The target is an ATP-binding protein from Succinimonas.

Target sequence: MIVEKEFNSDIESLNDIQDFISQTAKNCDIPENIILRLNICTDEIVSNIIKFSEARTLSLKFVSGDDGRSFCSISYIDNGKPFNPVTEAKELDTSVPLEDREEGGMGVFIVKKMTKSVTYERDGNLNIFTISI

Starting nanobody, numbered sequentially: QVQLQESGGGLVQAGGSLRLSCAASGTISILNAMGWYRQAPGKERELVASIFGDDRTNYADSVKGRFTISRDNAKNTVYLQMNSLKPEDTAVYYCAVWVFADSPDLPDEVYWGQGTQVTVSS

Predicted complex (target, then binder):
């Protein structure tokens, strides 16, 4: 099953984006703990897109189905400036001990912890960031 | 094992405020999500607010602008500040903690508190 929806790339849309993910995942019989992992990842990814890519719009593509190892995948597709969060996540992973991170800044490190895979691709004027859980 | 102790519920007049607390025992870290759910008579339990880390919060539409979730990681405690309370907020409020497994072969765990009654009179 493939479900896709477009949103404005702004903070006011974040709740609608999370509702879309939660409803779509429930319709695909995805367990609640996996939905919670998706919500946590989406909050981080969308916040980064809003902050760094300066996109006007953001599309989410949800793909259900098991490739033998995953419950689902989500692609976050924006038309902003090139931004590769995989490179930035490596810097965050090495800079601060976990016990000192109470003020936030967990970034894409959290996404990597919560998912089985994370990929990034720039296709023309689009950033395509994909997670699988 | 995680054990949860809720406090702060009670009777309050409409327009008033309450602060709920939930202290967690056991192994809790900033990598665990914590939150509040509520269940009114005859309704399904619904998410009210959740927090992950120190600033990743989510709120139900019905409470946005009135409720604030926070956590004190040193005390393993999550709080729900409830302002401008309405009779519709009357429910049993439950604390929850999600503990995420590091391995895909092991289940994630959720722990629930006993619930605390919040009653808002008009």
């Amino acid at each position: 099953m493939i479900v896709e929806k477009e949103f404005n790339s702004d903070i006011e849309s974040l709740n609608d984006i999370q509702d879309f993910i939660s409803q779509t995942a429930k319709n695909c019989d995805i367990p609640e703990n996996i939905i919670l992992r998706l919500n946590i990842c989406t909050d981080e990814i969308v916040s980064n897109i809003i902050k760094f890519s300066e996109a006007r719009t953001l599309s989410l593509k949800f793909v259900s189905g098991d490739d033998g190892r995953s419950f689902c995948s989500i692609s976050y597709i924006d038309n902003g400036k090139p931004f590769n969060p995989v490179t930035e996540a490596k810097e965050l992973d090495t800079s601060v001990p976990l016990e000192d991170r109470e003020e936030g800044g967990m970034g894409v490190f959290i996404v990597k912890k919560m998912t089985k895979s994370v990929t990034y691709e720039r296709d023309g004027n689009l950033n395509i960031f994909t997670i699988s859980i | 094992q995680v054990q949860l102790q809720e406090s702060g519920g009670g009777l309050v007049q409409a327009g008033g405020s309450l602060r709920l607390s939930c202290a967690a025992s056991g192994t809790i870290s900033i990598l665990n999500a914590m939150g509040w759910y509520r269940q009114a008579p005859g309704k399904e339990r619904e998410l009210v607010a959740s927090i992950f880390g120190d600033d990743r919060t989510n709120y139900a539409d019905s409470v946005k602008g009135r409720f604030t979730i926070s956590r004190d990681n040193a005390k393993n405690t999550v709080y729900l500040q409830m302002n401008s309370l309405k009779p519709e907020d009357t429910a049993v409020y439950y604390c929850a903690v999600w503990v995420f497994a590091d391995s895909p072969d092991l289940p994630d765990e959720v722990y629930w508190g006993q619930g605390t009654q919040v009653t808002v009179s008009s």

Every structure and outcome here is a computational prediction, untested in the lab.

## Trial 1: L31F

Q: The binder's Leu31, in CDR1, only grazes target Ile110, Lys113 and Met114. What does L31F do?

A: The score is essentially unchanged, so the starting design remains the incumbent. Phe31 rests against target Phe109 and Ile110, without evident benefit.

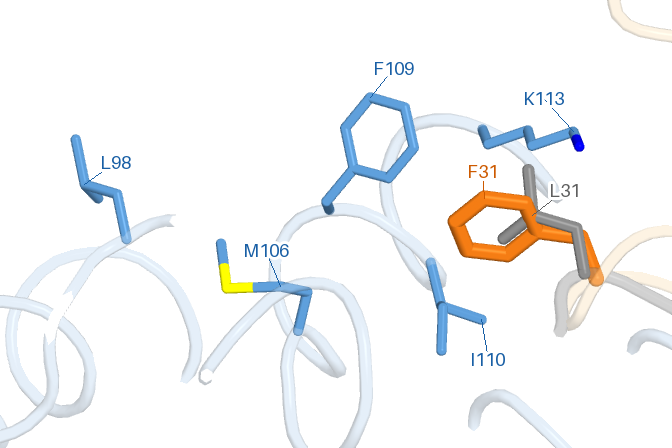
L31F near Phe109 and Ile110, with the old side chain gray, the new one orange and target residues blue. Dashes in these pictures mark polar contacts in a single prediction; the text counts only contacts that most of the models share.

## Trial 2: F52Y

Q: In CDR2, Phe52 lies against target Ile40, Ile110 and Met114. What if F52Y adds a hydroxyl?

A: It roughly ties with the incumbent, which stays. In a shifted pose, Tyr52 hydrogen-bonds to target Gln18 and touches Asn39 and Ile40, while binder Arg56 loses its salt bridge. Gains and losses may cancel.

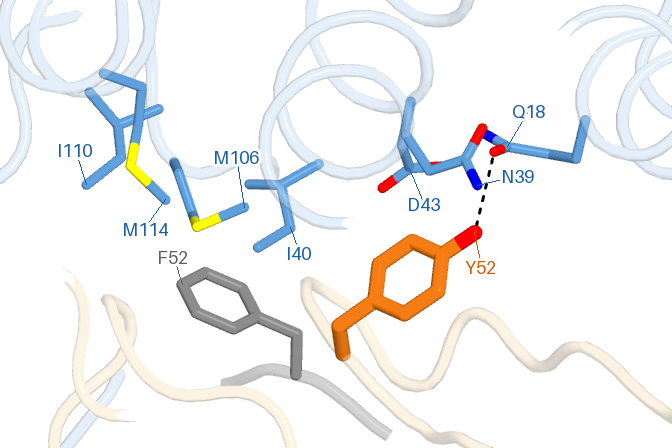
F52Y with target Gln18, Asn39 and Ile40.

## Trial 3: R56Q+D108N

Q: Arg56 in CDR2 forms a salt bridge with target Glu44. Asp108 in CDR3 forms another with target Arg37 and hydrogen-bonds to Asn33. How does R56Q+D108N fare?

A: It is far inferior by the score and cannot be reliably placed on the target. Neutralizing both charges probably explains this, though their effects cannot be separated.

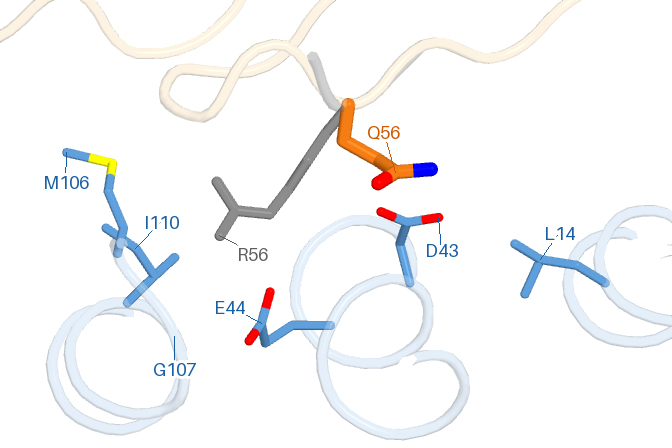
R56Q overlaid on the earlier pose, near target Asp43 and Glu44.

## Trial 4: P104V

Q: Pro104 in CDR3 just brushes target Lys116. What comes of P104V?

A: The replacement is predicted to improve binding and is kept. Val104 nestles against target Thr115, Lys116 and Ile133, suggesting that its branched side chain covers surface that proline missed.

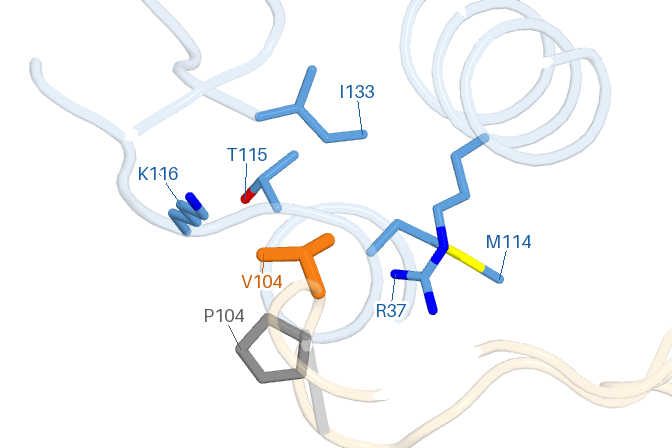
P104V with target Thr115, Lys116 and Ile133.

## Trial 5: S103R

Q: Next door, Ser103 makes marginal contact with target Arg37. What happens with S103R?

A: The variant is inferior by the score and is dropped. Arg103 finds no lasting partner, and binder Asp105 loses a salt bridge to target Lys116. A long, positive side chain may suit this basic neighborhood poorly.

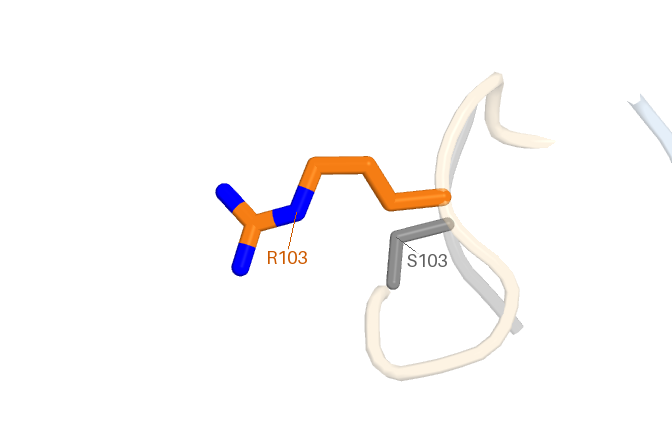
S103R, with no target residue near enough to draw.

## Trial 6: S103G

Q: What if S103G instead removes the serine side chain near target Arg37?

A: This is superior by the score and becomes the incumbent. The pose shifts, and Gly103's backbone hydrogen-bonds to target Arg37 and the backbone of Lys113. Glycine's flexibility likely allows the close approach. Binder Asp105 loses its bridge here too, so that loss alone hardly explains the arginine result.

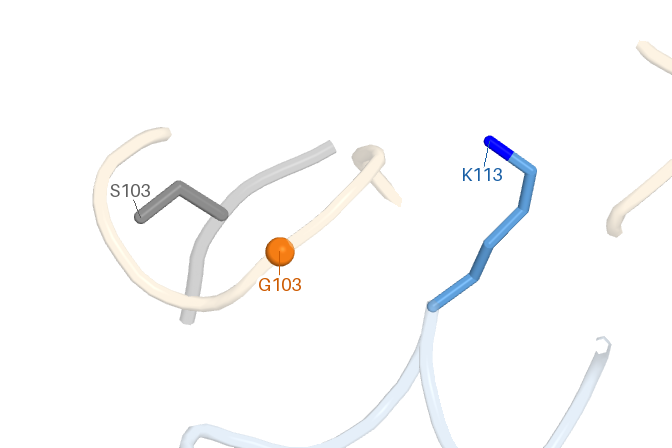
S103G beside target Lys113.

## Trial 7: I30R+L31F

Q: In CDR1, Ile30 now touches target Pro97 and Leu98, and Leu31 touches target Lys113. What does I30R+L31F do?

A: The pair is predicted to improve binding, and both carry forward. Arg30 has no consistent partner, while Phe31 lies against target Lys113 and Met114. That packing may help, but L31F alone made little difference earlier, so neither replacement can claim the credit.

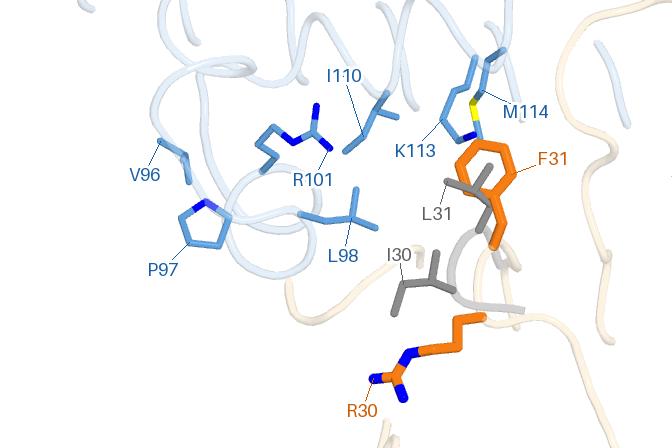
I30R+L31F with target Pro97, Leu98, Lys113 and Met114.

## Trial 8: G103S

Q: The binder's Gly103 makes backbone hydrogen bonds to target Arg37 and Lys113. What if G103S restores serine?

A: The reversal is inferior by the score, so glycine stays. Ser103 merely skims Arg37 and both bonds vanish, supporting the idea that a side chain hinders the backbone's approach.

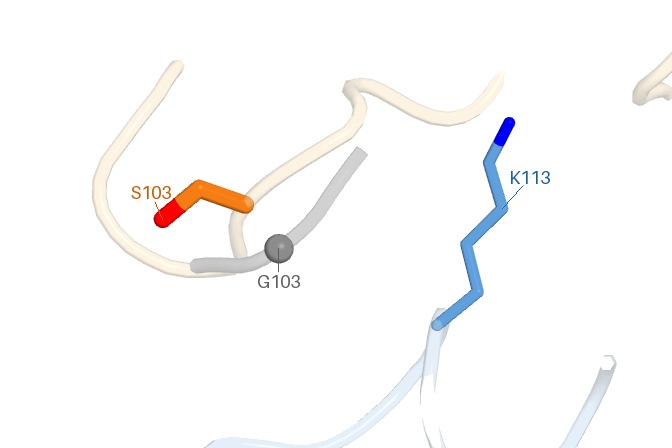
G103S beside target Lys113.

## Trial 9: F100I

Q: Phe100 in CDR3 sits among target Leu36, Arg37, Ile40 and Met114. How does F100I compare?

A: It is predicted to impair binding severely and is rejected. No dependable pose emerges. Isoleucine is also hydrophobic, so the ring's reach and flat shape probably matter.

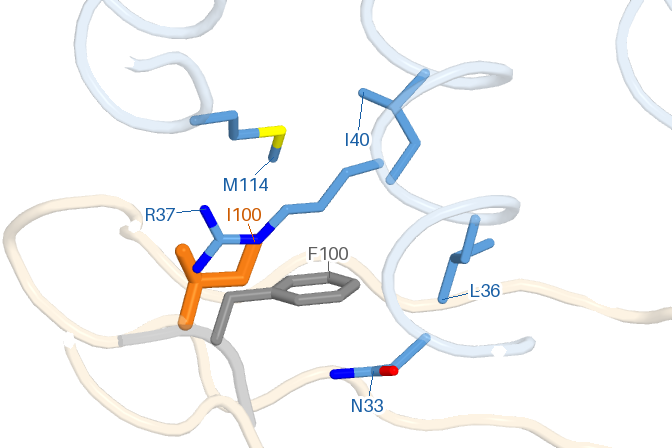
F100I with target Leu36, Arg37, Ile40 and Met114.

## Trial 10: G103Y

Q: What happens when G103Y puts a ring on the CDR3 glycine bonded to target Arg37 and Lys113?

A: The result is far inferior by the score and is discarded. Tyr103 keeps the Lys113 bond and contacts target Met114, Thr115, Lys116 and Ile133, but loses the Arg37 bond. The pose shifts, and binder Phe31 loses its packing on Lys113 and Met114. Accommodating the ring seems to cost more than it gains.

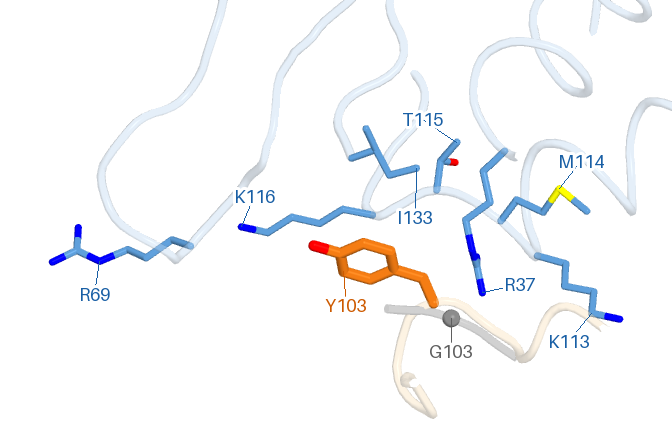
G103Y with target Arg37, Lys113, Met114 and Ile133.

## Trial 11: D102N

Q: Asp102 in CDR3 leans on target Lys113 and forms a salt bridge with it. What does D102N change?

A: It is predicted to impair binding, so aspartate remains. Asn102 still touches Lys113, but without the bridge. The two side chains are similar in size, which points to charge as the cause.

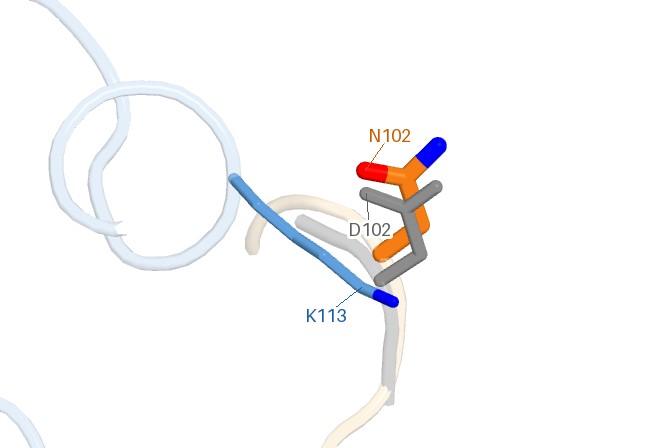
D102N beside target Lys113.

## Trial 12: R56M+D102F

Q: Binder Arg56 and Asp102 pair with target Glu44 and Lys113, respectively. What if R56M+D102F makes both hydrophobic?

A: By the score, this is far inferior, and the incumbent stands. Met56 meets target Asn39, Ile40 and Asp43, and Phe102 rests on Lys113. Both salt bridges disappear, along with binder Gly103's bond to target Arg37. Nonpolar contact appears a poor substitute for these pairings.

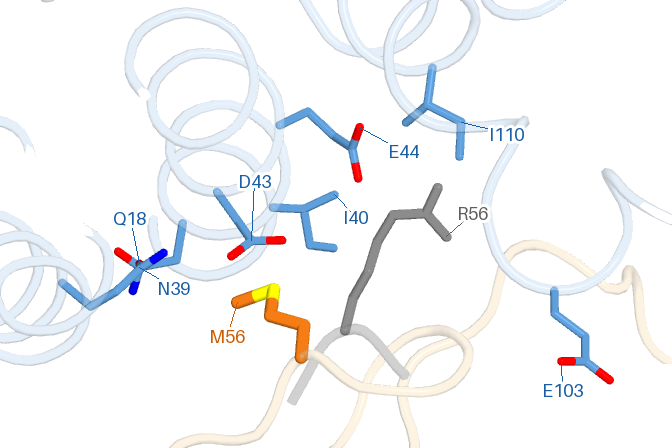
R56M with target Asn39, Ile40, Asp43 and Glu44.

## Trial 13: D108K

Q: The binder's Asp108 engages target Asn33 and Arg37. What follows when D108K reverses its charge?

A: The replacement is predicted to impair binding greatly and is dropped. The binder's placement becomes uncertain, plausibly because attraction to Arg37 turns into repulsion.

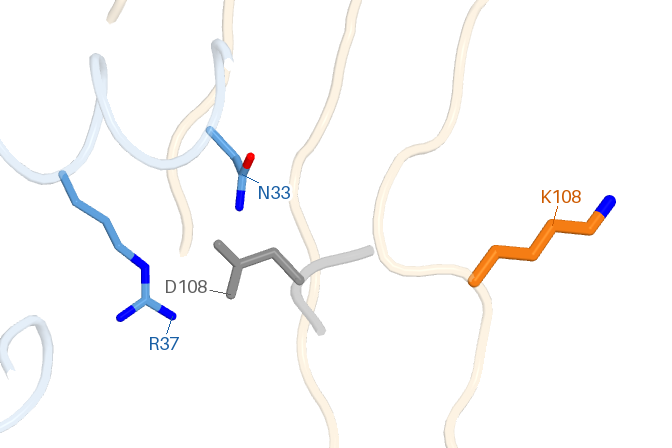
D108K overlaid on the earlier pose, near target Asn33 and Arg37.

## Trial 14: D102P

Q: How does D102P fare at the CDR3 aspartate paired with target Lys113?

A: It is far inferior by the score and is set aside, with no trustworthy bound arrangement. Proline removes the charge and restricts the backbone, which may explain why it costs more than asparagine.

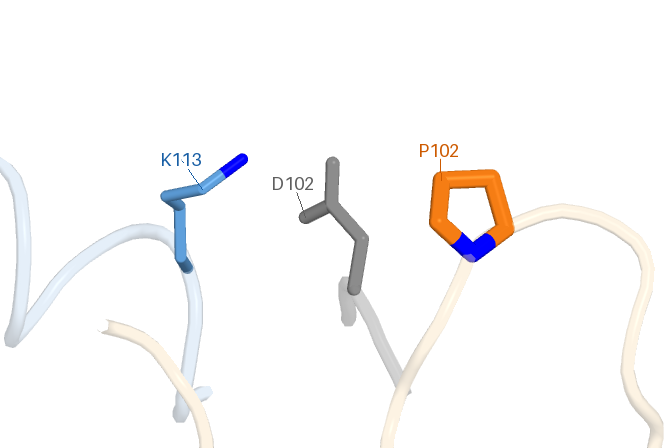
D102P overlaid on the earlier pose, beside target Lys113.

## Trial 15: W98Y+D102I

Q: In CDR3, Trp98 covers target Asn33 and Leu36, while Asp102 pairs with target Lys113. What does W98Y+D102I do?

A: Together they are predicted to impair binding sharply, and neither is kept. The complex cannot be modelled with confidence. The smaller ring, the missing charge or both could be responsible.

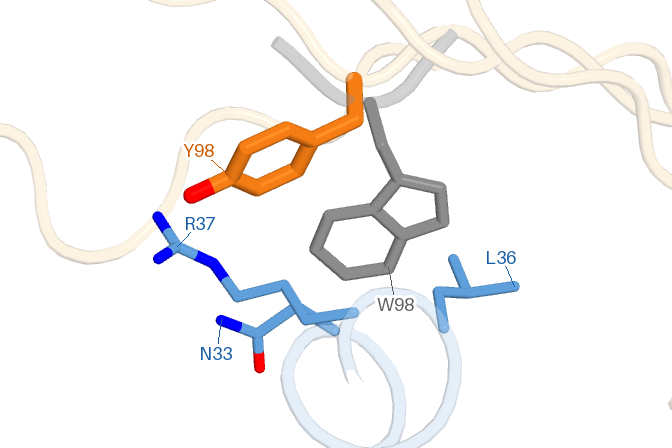
W98Y overlaid on the earlier pose, near target Asn33, Leu36 and Arg37.

## Trial 16: D108L

Q: What if D108L places leucine where binder Asp108 bonds to target Asn33 and Arg37?

A: The variant is far inferior by the score and is rejected. No convincing pose appears. Since uncharged leucine also fares badly, losing aspartate's polar bonds seems damaging even without lysine's repulsion.

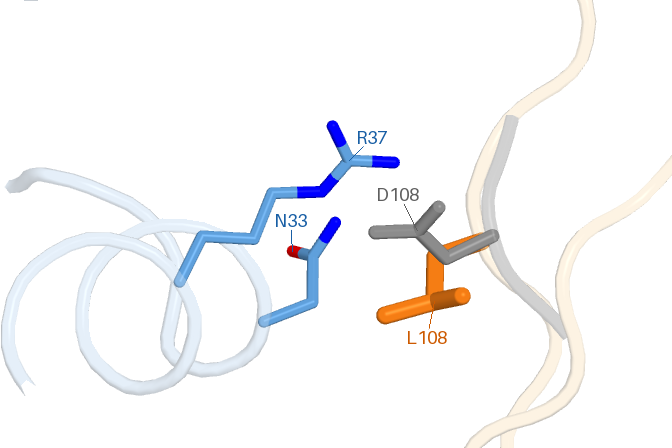
D108L overlaid on the earlier pose, near target Asn33 and Arg37.

## Trial 17: F52Y+G103D

Q: Binder Phe52 touches target Ile40, Ile110 and Met114, and binder Gly103 bonds to target Arg37 and Lys113. What comes of F52Y+G103D?

A: It is predicted to impair binding heavily, leaving the incumbent in place. In a shifted pose, Tyr52 meets target Asn39 and Ile40, Asp103 has no stable contact, and binder Arg56 loses its salt bridge. F52Y alone was about neutral earlier, so suspicion falls on losing glycine, though this trial cannot isolate it.

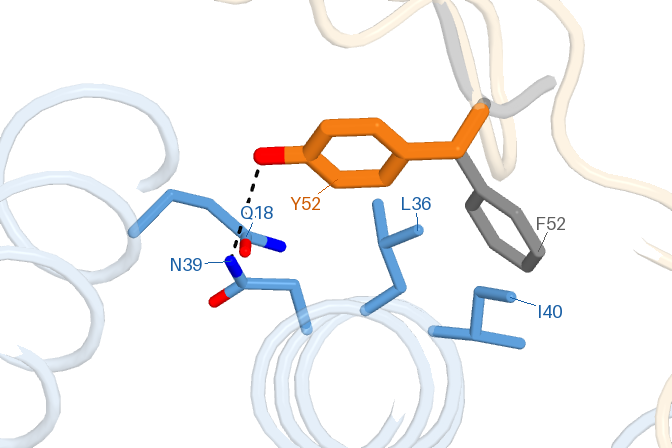
F52Y near target Asn39 and Ile40, with the old binder overlaid on the new pose.

## Trial 18: S50G+V104L

Q: Ser50 in CDR2 grazes target Leu36, and Val104 in CDR3 contacts target Thr115 and Lys116. How does S50G+V104L compare?

A: It is about level by the score, so the incumbent stays. Gly50 makes no persistent contact, while Leu104 reaches target Arg37, Lys116 and Ile133. As the pose shifts, binder Arg30 gains a salt bridge to target Glu44, but binder Phe31 leaves target Lys113 and Met114, perhaps an even trade.

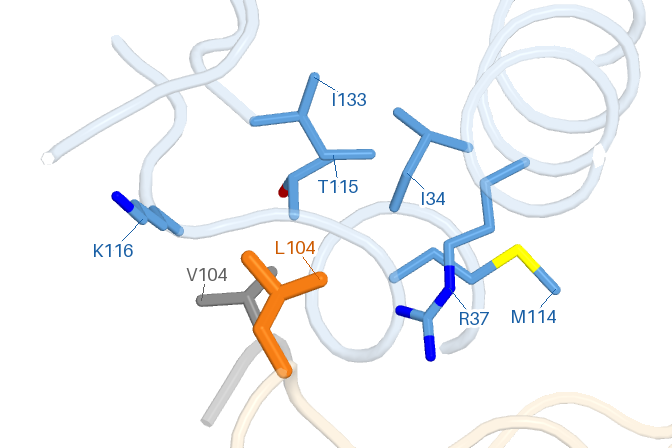
V104L with target Arg37, Lys116 and Ile133.

## What this target wants

The best design carries I30R+L31F+S103G+P104V. It is far superior to the start by the score, and its interface is predicted with moderate confidence.

Final sequence: QVQLQESGGGLVQAGGSLRLSCAASGTISRFNAMGWYRQAPGKERELVASIFGDDRTNYADSVKGRFTISRDNAKNTVYLQMNSLKPEDTAVYYCAVWVFADGVDLPDEVYWGQGTQVTVSS

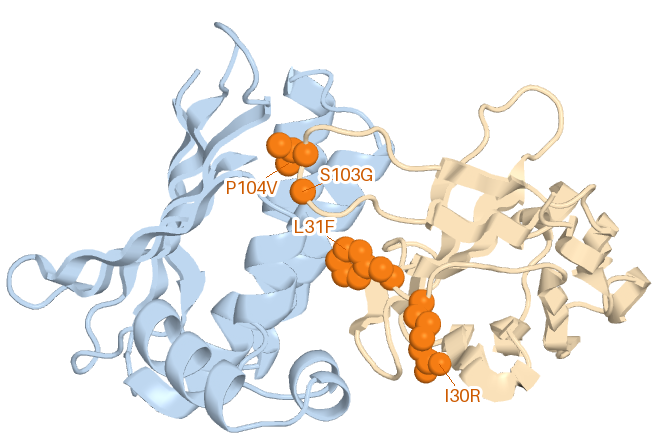
The final complex, with the target pale blue, the binder pale orange and the changed side chains as orange spheres.

The predictions favor an interface led by CDR3, with aromatic rings on the target's helices. Binder Phe100 covers target Leu36, Arg37, Ile40 and Met114, and isoleucine is no substitute. The binder's Trp98, Phe52 and Phe31 extend that packing, though their individual importance is less certain.

Around the rings, the predictions favor complementary charges: binder Asp102 facing target Lys113, binder Asp108 facing target Arg37 and, on evidence from paired replacements only, binder Arg56 facing target Glu44. Position 103 does best as glycine, whose backbone bonds to the target, and position 104 suits a modest aliphatic side chain such as valine.

The changes to avoid are adding a side chain at 103, removing the ring at 100 and giving up the negative charge at 102 or 108. In these models, new contacts bring little when they displace established ones.